The surface this binder covered on its target, a four-helix bundle protein from Bacteroidota, was mostly helical: aromatic and aliphatic side chains interspersed with lysines, plus a short Ser-Arg-Ser loop and part of the C-terminal tail.

Target sequence: MEKIEFIKQFKNRTKKLSVDIILMYNTLKKTEATKVIGYQIIKSATSTAANYRASCISRSKKEFYSKISITVEEADETVFWLEILRDSELASRKIIDPLLKEAEEIVKVVSKARKNTSFD

Starting minibinder, 88 residues: SEQEKIAEELKEKLKEKAKEAMKDPDEEEALKKLLEAAEEMIEEARERGLTKRQIVNILFEVAFFAARKYPKRGTGIRAVLFFLLVEL

The two are predicted to dock like this:
Amino acid sequence: MEKIEFIKQFKNRTKKLSVDIILMYNTLKKTEATKVIGYQIIKSATSTAANYRASCISRSKKEFYSKISITVEEADETVFWLEILRDSELASRKIIDPLLKEAEEIVKVVSKARKNTSFD
Amino acid sequence: SEQEKIAEELKEKLKEKAKEAMKDPDEEEALKKLLEAAEEMIEEARERGLTKRQIVNILFEVAFFAARKYPKRGTGIRAVLFFLLVEL
Repeated sequence: MEKIEFIKQFKNRTKKLSVDIILMYNTLKKTEATKVIGYQIIKSATSTAANYRASCISRSKKEFYSKISITVEEADETVFWLEILRDSELASRKIIDPLLKEAEEIVKVVSKARKNTSFD
Repeated sequence: SEQEKIAEELKEKLKEKAKEAMKDPDEEEALKKLLEAAEEMIEEARERGLTKRQIVNILFEVAFFAARKYPKRGTGIRAVLFFLLVEL
């Protein structure tokens, strides 16, 4: 994939992950456990997408670092909840594994951006 | 210092290349040219011993300069240049 195409698509990838997680939640048996986890993961996934989008329109280095830092935290939380769903067997590995792979890639990308802008 | 002079030189050169790139009426082609110019700047900066912090500062300063000068393309300009922060 051309680098410019990857850049254009990355914002869409964070949004797509949020949508895919909502669709995954719709397939789960609804228990008190899956409802609590579903609320948390949908919140963290959508926050990842929103804050990444905000970072793309930052008007200062400090603003970028603030928004990308939130993006990292929320993406990592999304990874955590996907791991919980997988390890508790509340969702099948067939459904979770692609979502987890995508969430981990998002964490990797945004973590590099945060690290490279963390100067005093 | 010599590195500060180099950093200023490369920053101004990239600003000029950004203005030249934005002359392309096709936004996608303009952004490709901007990306290429920024990647060349990063390689030259590394060869001439600039620190990562200096390169990051150039990318932000040029991104803000170009986005203010070409506001209709500002989102694309920032997206391209901020993404290069991943590669440093």

All structures here were modelled, and every binding outcome was predicted from them rather than measured. The starting design was the first running best, and edits were carried forward only where stated.

## Design 1: E39Y and R78F

Binder Glu39 had formed a salt bridge with target Lys3, and Arg78 had rested on target Ile57. Together, E39Y and R78F were predicted to destabilize the complex. No reliable pose emerged. Losing the charge pair may have hurt, but neither edit was isolated.

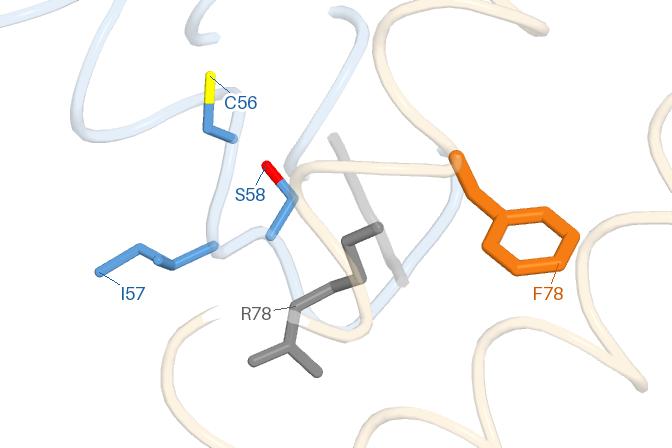
R78F overlaid on the earlier pose near target Cys56, Ile57 and Ser58, with the old side chain gray, the new one orange and target residues blue. Each close-up shows one of several predicted models, with close polar atoms joined by dashes; the description keeps to bonds found in a majority of the models.

## Design 2: K32I and L85Q

Binder Lys32 had touched target Glu2 and Ile4, while Leu85 had met target Phe64, Asn116 and Thr117. Computed against the running best, the pair was negative for binding. The model could not place the binder confidently; polar glutamine probably suited the target's aromatic ring poorly.

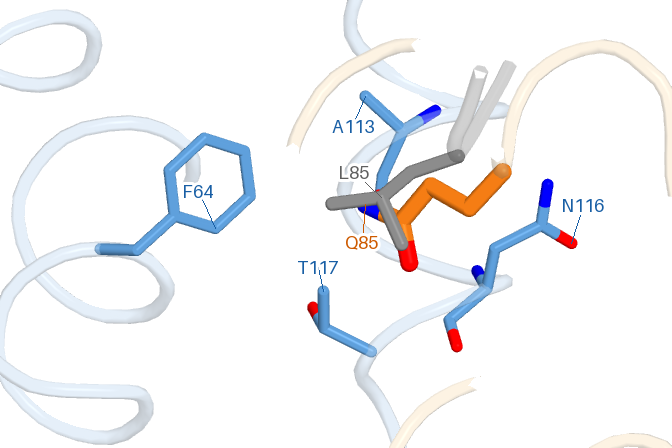
L85Q beside target Phe64, Ala113, Asn116 and Thr117.

## Design 3: E28D and F83I

Binder Glu28 had paired with target Lys8, and Phe83 had covered target Phe6 and Ile7. Applied to the running best, these edits were predicted to disfavor binding. The new contacts were uncertain, but both side chains became shorter and may have fallen out of reach.

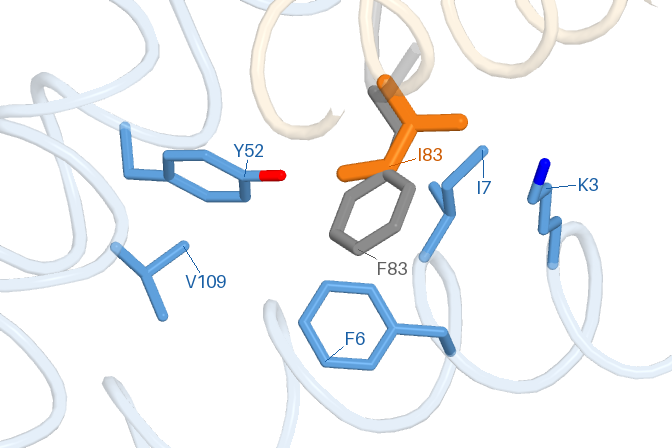
F83I with target Lys3, Phe6, Ile7, Tyr52 and Val109.

## Design 4: R53L and F60S

On binder helix 3, Arg53 had leaned on target Phe119, and Phe60 on target Lys61, Phe64 and Thr117. With both swapped, the binder ended up weaker in the prediction. It had no dependable pose, and little serine likely left the ring's space unfilled.

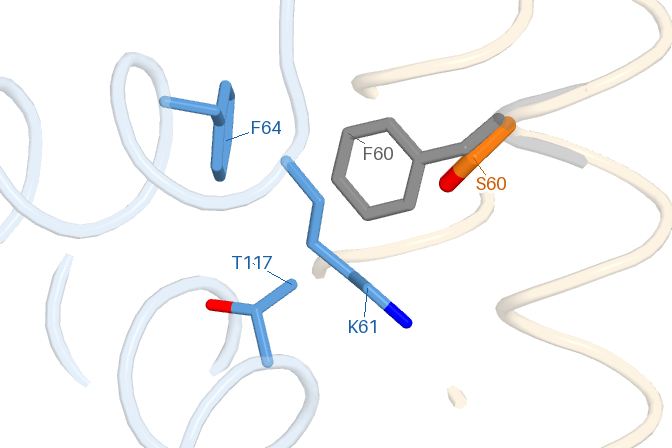
F60S laid onto the earlier pose, with target Lys61, Phe64 and Thr117.

## Design 5: R53N and V86I

Binder Arg53 had contacted target Phe119, and Val86 had sat against target Val109 and Lys112. The predicted outcome, compared with the running best, was a wash, and neither edit was kept. Ile86 retained both partners while Asn53 had no lasting contact, suggesting that arginine's grip on Phe119 was dispensable.

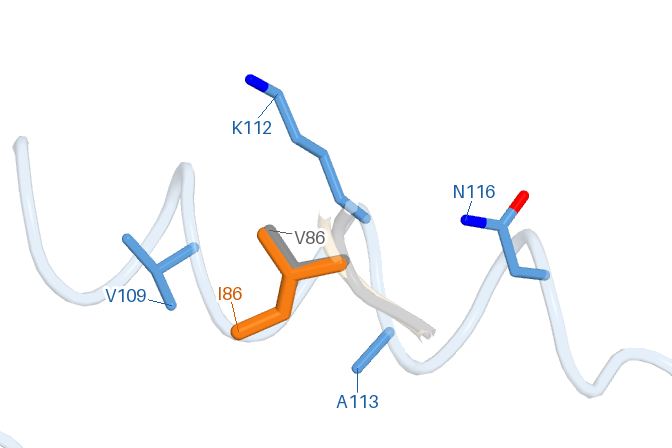
V86I among target Val109, Lys112, Ala113 and Asn116.

## Design 6: L31K and F60P

Binder Leu31 had only grazed target Ile4, whereas Phe60 had lain against target Lys61, Phe64 and Thr117. The edits destabilized the modelled complex. Its arrangement was unresolved. Proline lacks the backbone NH needed for helical hydrogen bonding, so it may have distorted binder helix 3.

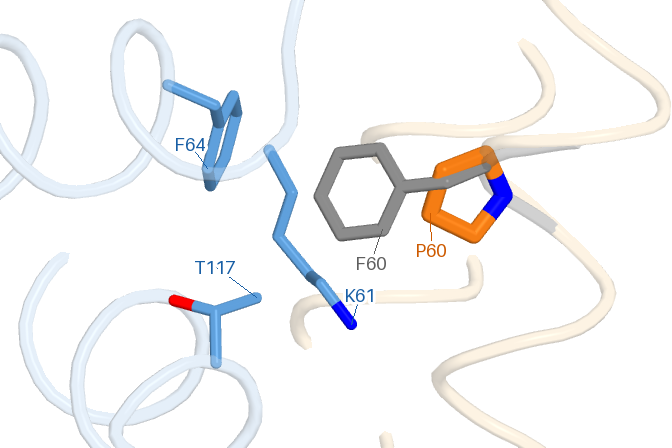
F60P superimposed on the earlier pose beside target Lys61, Phe64 and Thr117.

## Design 7: E39A and R53E

Binder Glu39 had paired with target Lys3, and Arg53 had touched target Phe119. Against the running best, the computed result was negative for binding. No trustworthy contacts could be read, though removing the Lys3 salt bridge was again a plausible cause.

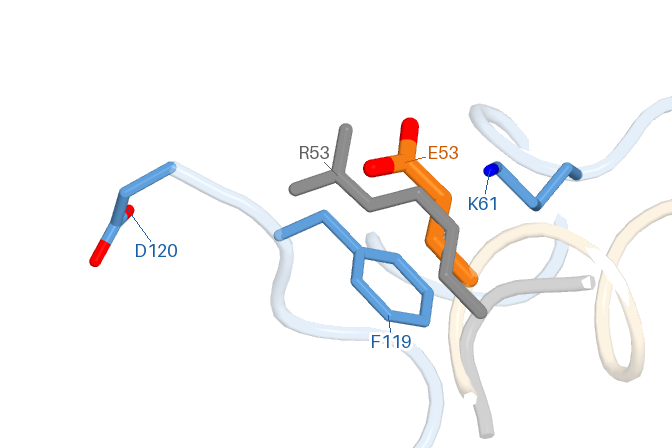
R53E near target Lys61, Phe119 and Asp120.

## Design 8: F64H and F82S

The binder's Phe64 had lain along target Arg59 and Ser60, and its Phe82 against target Cys56 and Phe64. In the model, these edits disfavored binding. The docking was uncertain; trading two hydrophobic rings for smaller, more polar groups probably cost buried surface.

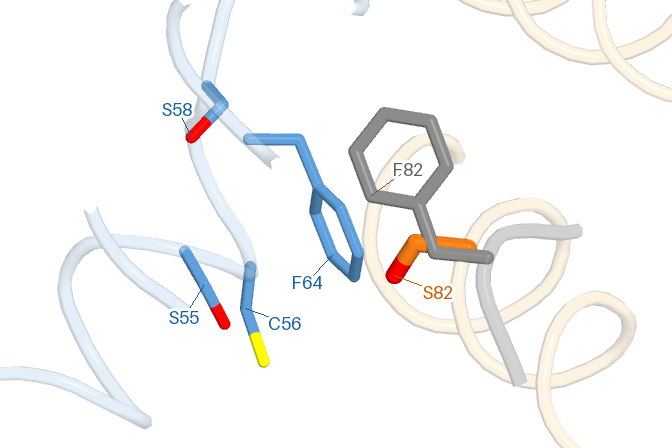
F82S with target Ser55, Cys56, Ser58 and Phe64.

## Design 9: V56L and F60S

Binder Val56 had touched target Phe119, a helical turn from where Phe60 met target Lys61, Phe64 and Thr117. Swapping in leucine and serine gave a weaker predicted binder. No clear pose formed, and the serine shared with design 4 was the likelier culprit.

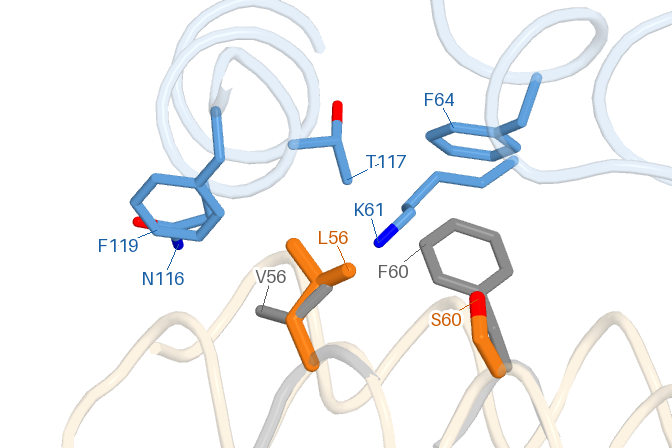
V56L and F60S overlaid on the earlier pose, with target Lys61, Phe64, Thr117 and Phe119.

## Design 10: L35I and K52L

Binder Leu35 had nestled against target Lys3 and Ile4, and Lys52 had hydrogen-bonded to target Asn116. Relative to the running best, the predicted outcome was a loss. Placement was unreliable, leaving the missing hydrogen bond and isoleucine's branching near the backbone as possible explanations.

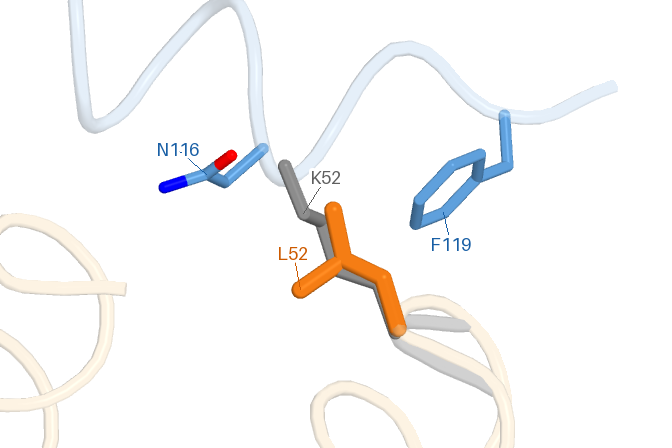
K52L laid onto the earlier pose near target Asn116 and Phe119.

## Design 11: F60M and R78F

Binder Phe60 had contacted target Lys61, Phe64 and Thr117, and Arg78 had touched target Ile57. The edits were predicted to stabilize the complex greatly, and this became the running best.

Met60 kept target Lys61 and Phe64, while Phe78 settled against target Cys56 and Phe64. Elsewhere, binder Phe64 gained target Ser58 and Lys61, and Val80 reached target Ile7, although some other packing was lost. An uncharged ring at binder position 78 plausibly suited this hydrophobic patch better than arginine. Still, R78F had lost ground alongside E39Y, so its partner edit mattered.

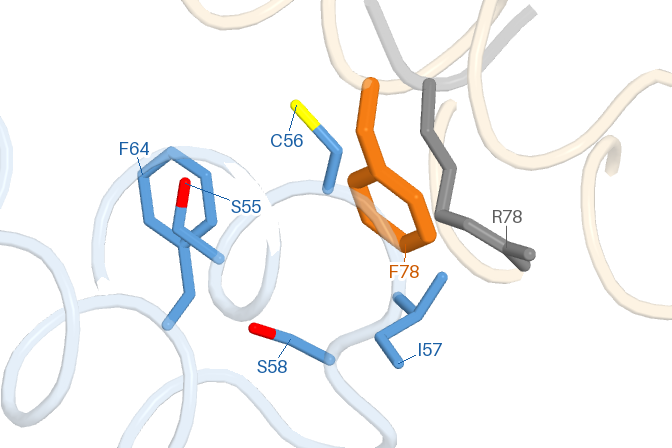
R78F among target Ser55, Cys56, Ile57, Ser58 and Phe64.

## Design 12: R53K and M60F

Binder Arg53 had rested on target Phe119 and hydrogen-bonded to its backbone, while Met60 had touched target Lys61 and Phe64. Computed against the running best, the outcome was positive for binding, and both edits were carried forward.

Lys53 only brushed target Phe119, but the restored Phe60 regained target Thr117. The ring may have filled this site better than methionine, which would also point to position 78 as the source of the previous gain.

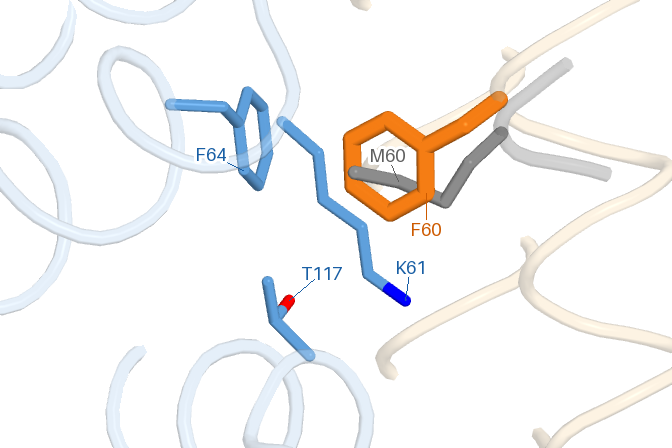
M60F beside target Lys61, Phe64 and Thr117.

## Design 13: A63F and F83L

Binder Ala63 had made no stable target contact, and Phe83 had covered target Lys3, Phe6 and Ile7. Applied to the running best, the pair strongly disfavored predicted binding. Leu83 kept the same partners, Phe63 stayed off the target, and binder Glu87 even gained a salt bridge to target Lys3. The contacts did not explain the drop.

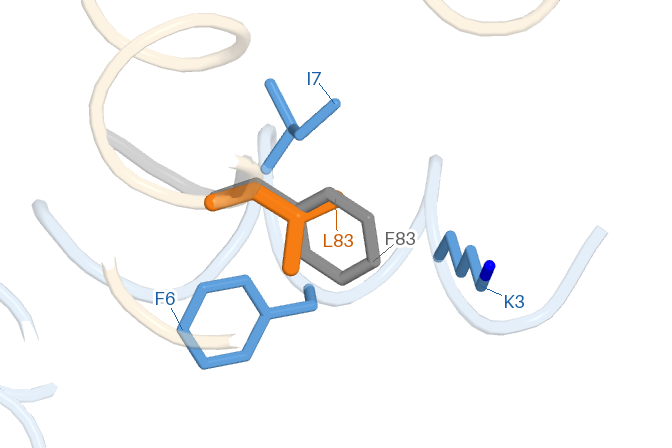
F83L against target Lys3, Phe6 and Ile7.

## Design 14: K52E and F78L

Binder Lys52 had hydrogen-bonded to target Asn116, and Phe78 had sat on target Cys56 and Phe64. With both edits in, the binder was predicted to be stronger and became the running best.

Glu52 held no persistent contact, while Leu78 lay along target Cys56, Ile57 and Ser58. Binder Arg68 gained a hydrogen bond to the backbone of target Arg59, binder Phe64 recovered target Ser58, and Phe82 recovered target Phe64. The smaller leucine may have let its neighbors settle closer, though glutamate's charge could also have helped near a lysine-rich surface.

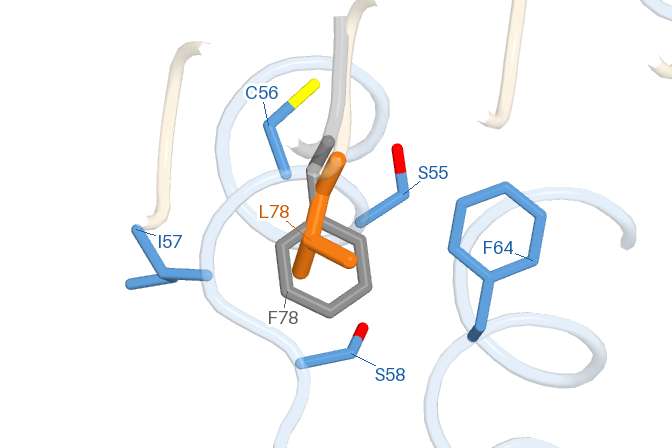
F78L with target Ser55, Cys56, Ile57, Ser58 and Phe64.

## Design 15: E39A and V56E

Binder Glu39 had held its salt bridge to target Lys3, and Val56 had skimmed target Lys61 and Asn116. Compared with the running best, the computed outcome was a large loss. No convincing pose remained. The broken charge pair was again suspect, perhaps compounded by partly burying the new glutamate.

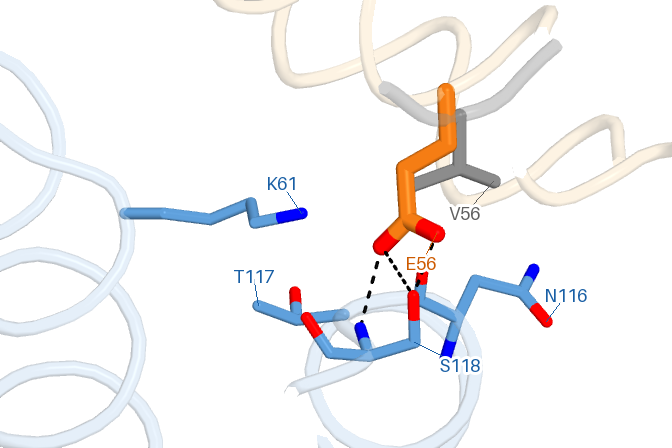
V56E near target Lys61, Asn116, Thr117 and Ser118.

## Design 16: L31F and V86P

Binder Leu31 had lightly touched target Ile4, and Val86 had pressed against target Val109 and Lys112. The edits were predicted to destabilize the complex severely. The binder's position was ill-defined; proline may have disrupted the end of its helix 4, where isoleucine had been tolerated.

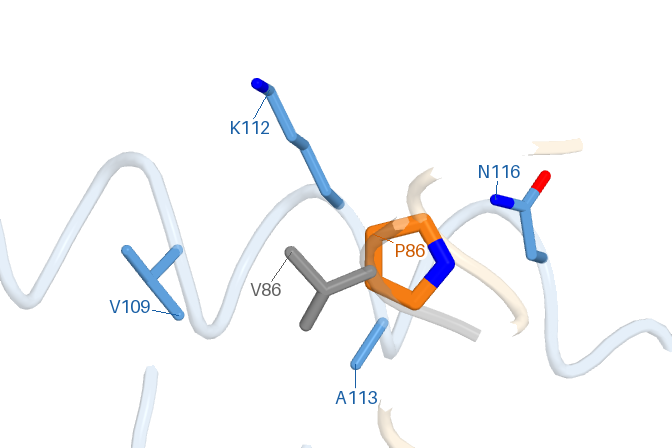
V86P superimposed on the earlier pose, with target Val109, Lys112, Ala113 and Asn116.

## Design 17: E36Y and A79W

Binder Glu36 had lacked a steady target partner, and Ala79 had just reached target Ile7, Tyr52 and Cys56. The computed comparison with the running best was negative for binding. Tyr36 remained unengaged, and Trp79 met target Ile7, Lys11 and Cys56, but binder Phe64, Arg68 and Phe82 lost the contacts gained in design 14. The bulky indole may have wedged the surfaces apart.

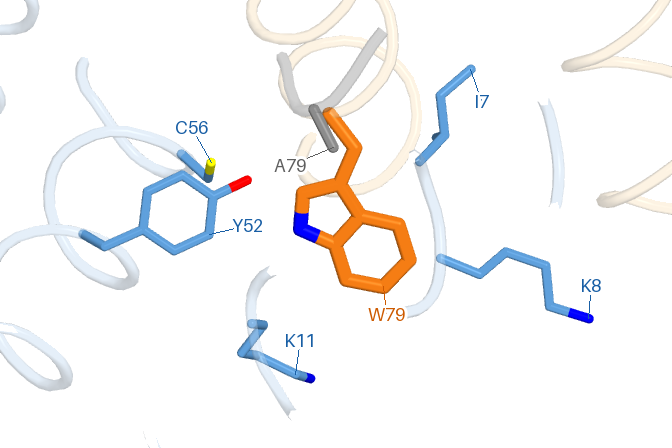
A79W among target Ile7, Lys8, Lys11, Tyr52 and Cys56.

## Design 18: F60I and L78P

Binder Phe60 had spanned target Lys61, Phe64 and Thr117, and Leu78 had lined target Cys56 through Ser58. Applied to the running best, these edits were predicted to disfavor binding. Ile60 retained only target Lys61, and Pro78 touched target Cys56 and Phe64. Shorter reach and a strained helix were both plausible causes.

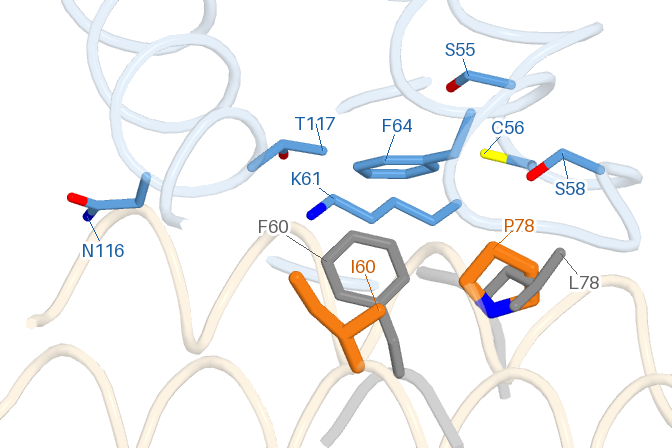
L78P and F60I with target Cys56, Ser58, Lys61, Phe64 and Thr117.

## What the predictions favored

Design 14 was the overall best, with far better predicted binding than the start and a confidently modelled interface. Its net edits were K52E, R53K and R78L.

Final sequence: SEQEKIAEELKEKLKEKAKEAMKDPDEEEALKKLLEAAEEMIEEARERGLTEKQIVNILFEVAFFAARKYPKRGTGILAVLFFLLVEL

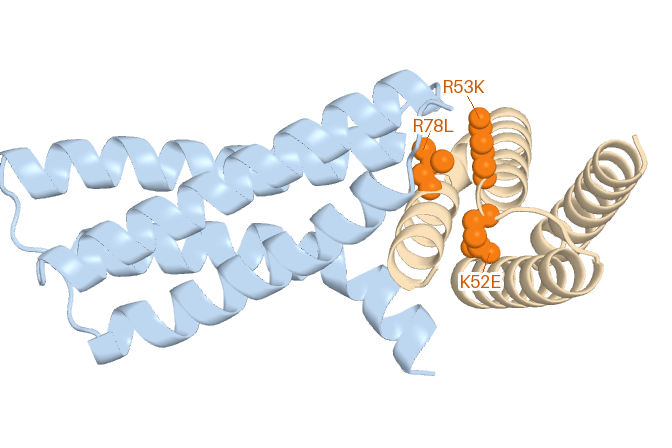
The final complex, with the target pale blue, the binder pale orange and side chains that differ from the start as orange spheres.

The predictions favored a hydrophobic face on binder helix 4. Phe82 sat at its center, among target residues including Phe6, Phe10, Tyr52, Phe64 and Val109. Phe83 covered target Phe6 and Ile7, Leu85 met target Phe64 and Ala113, and position 86 accepted valine or isoleucine. At binder position 78, leucine featured in the best design, ahead of those with phenylalanine or arginine.

On binder helix 3, the models favored phenylalanines at 60 and 64, with Arg68 reaching the target loop's backbone, while the original contacts of positions 52 and 53 appeared expendable. On helix 2, Glu28 and Glu39 supplied acidic partners for target Lys8 and Lys3, and every design without Glu39 fared worse.

Because the edits came in pairs, these preferences remained inferences. The predictions argued against removing that acid, putting proline in the interface helices, forcing bulk into binder position 79, replacing Phe83 with a smaller aliphatic residue, or making positions 60, 82 and 85 polar.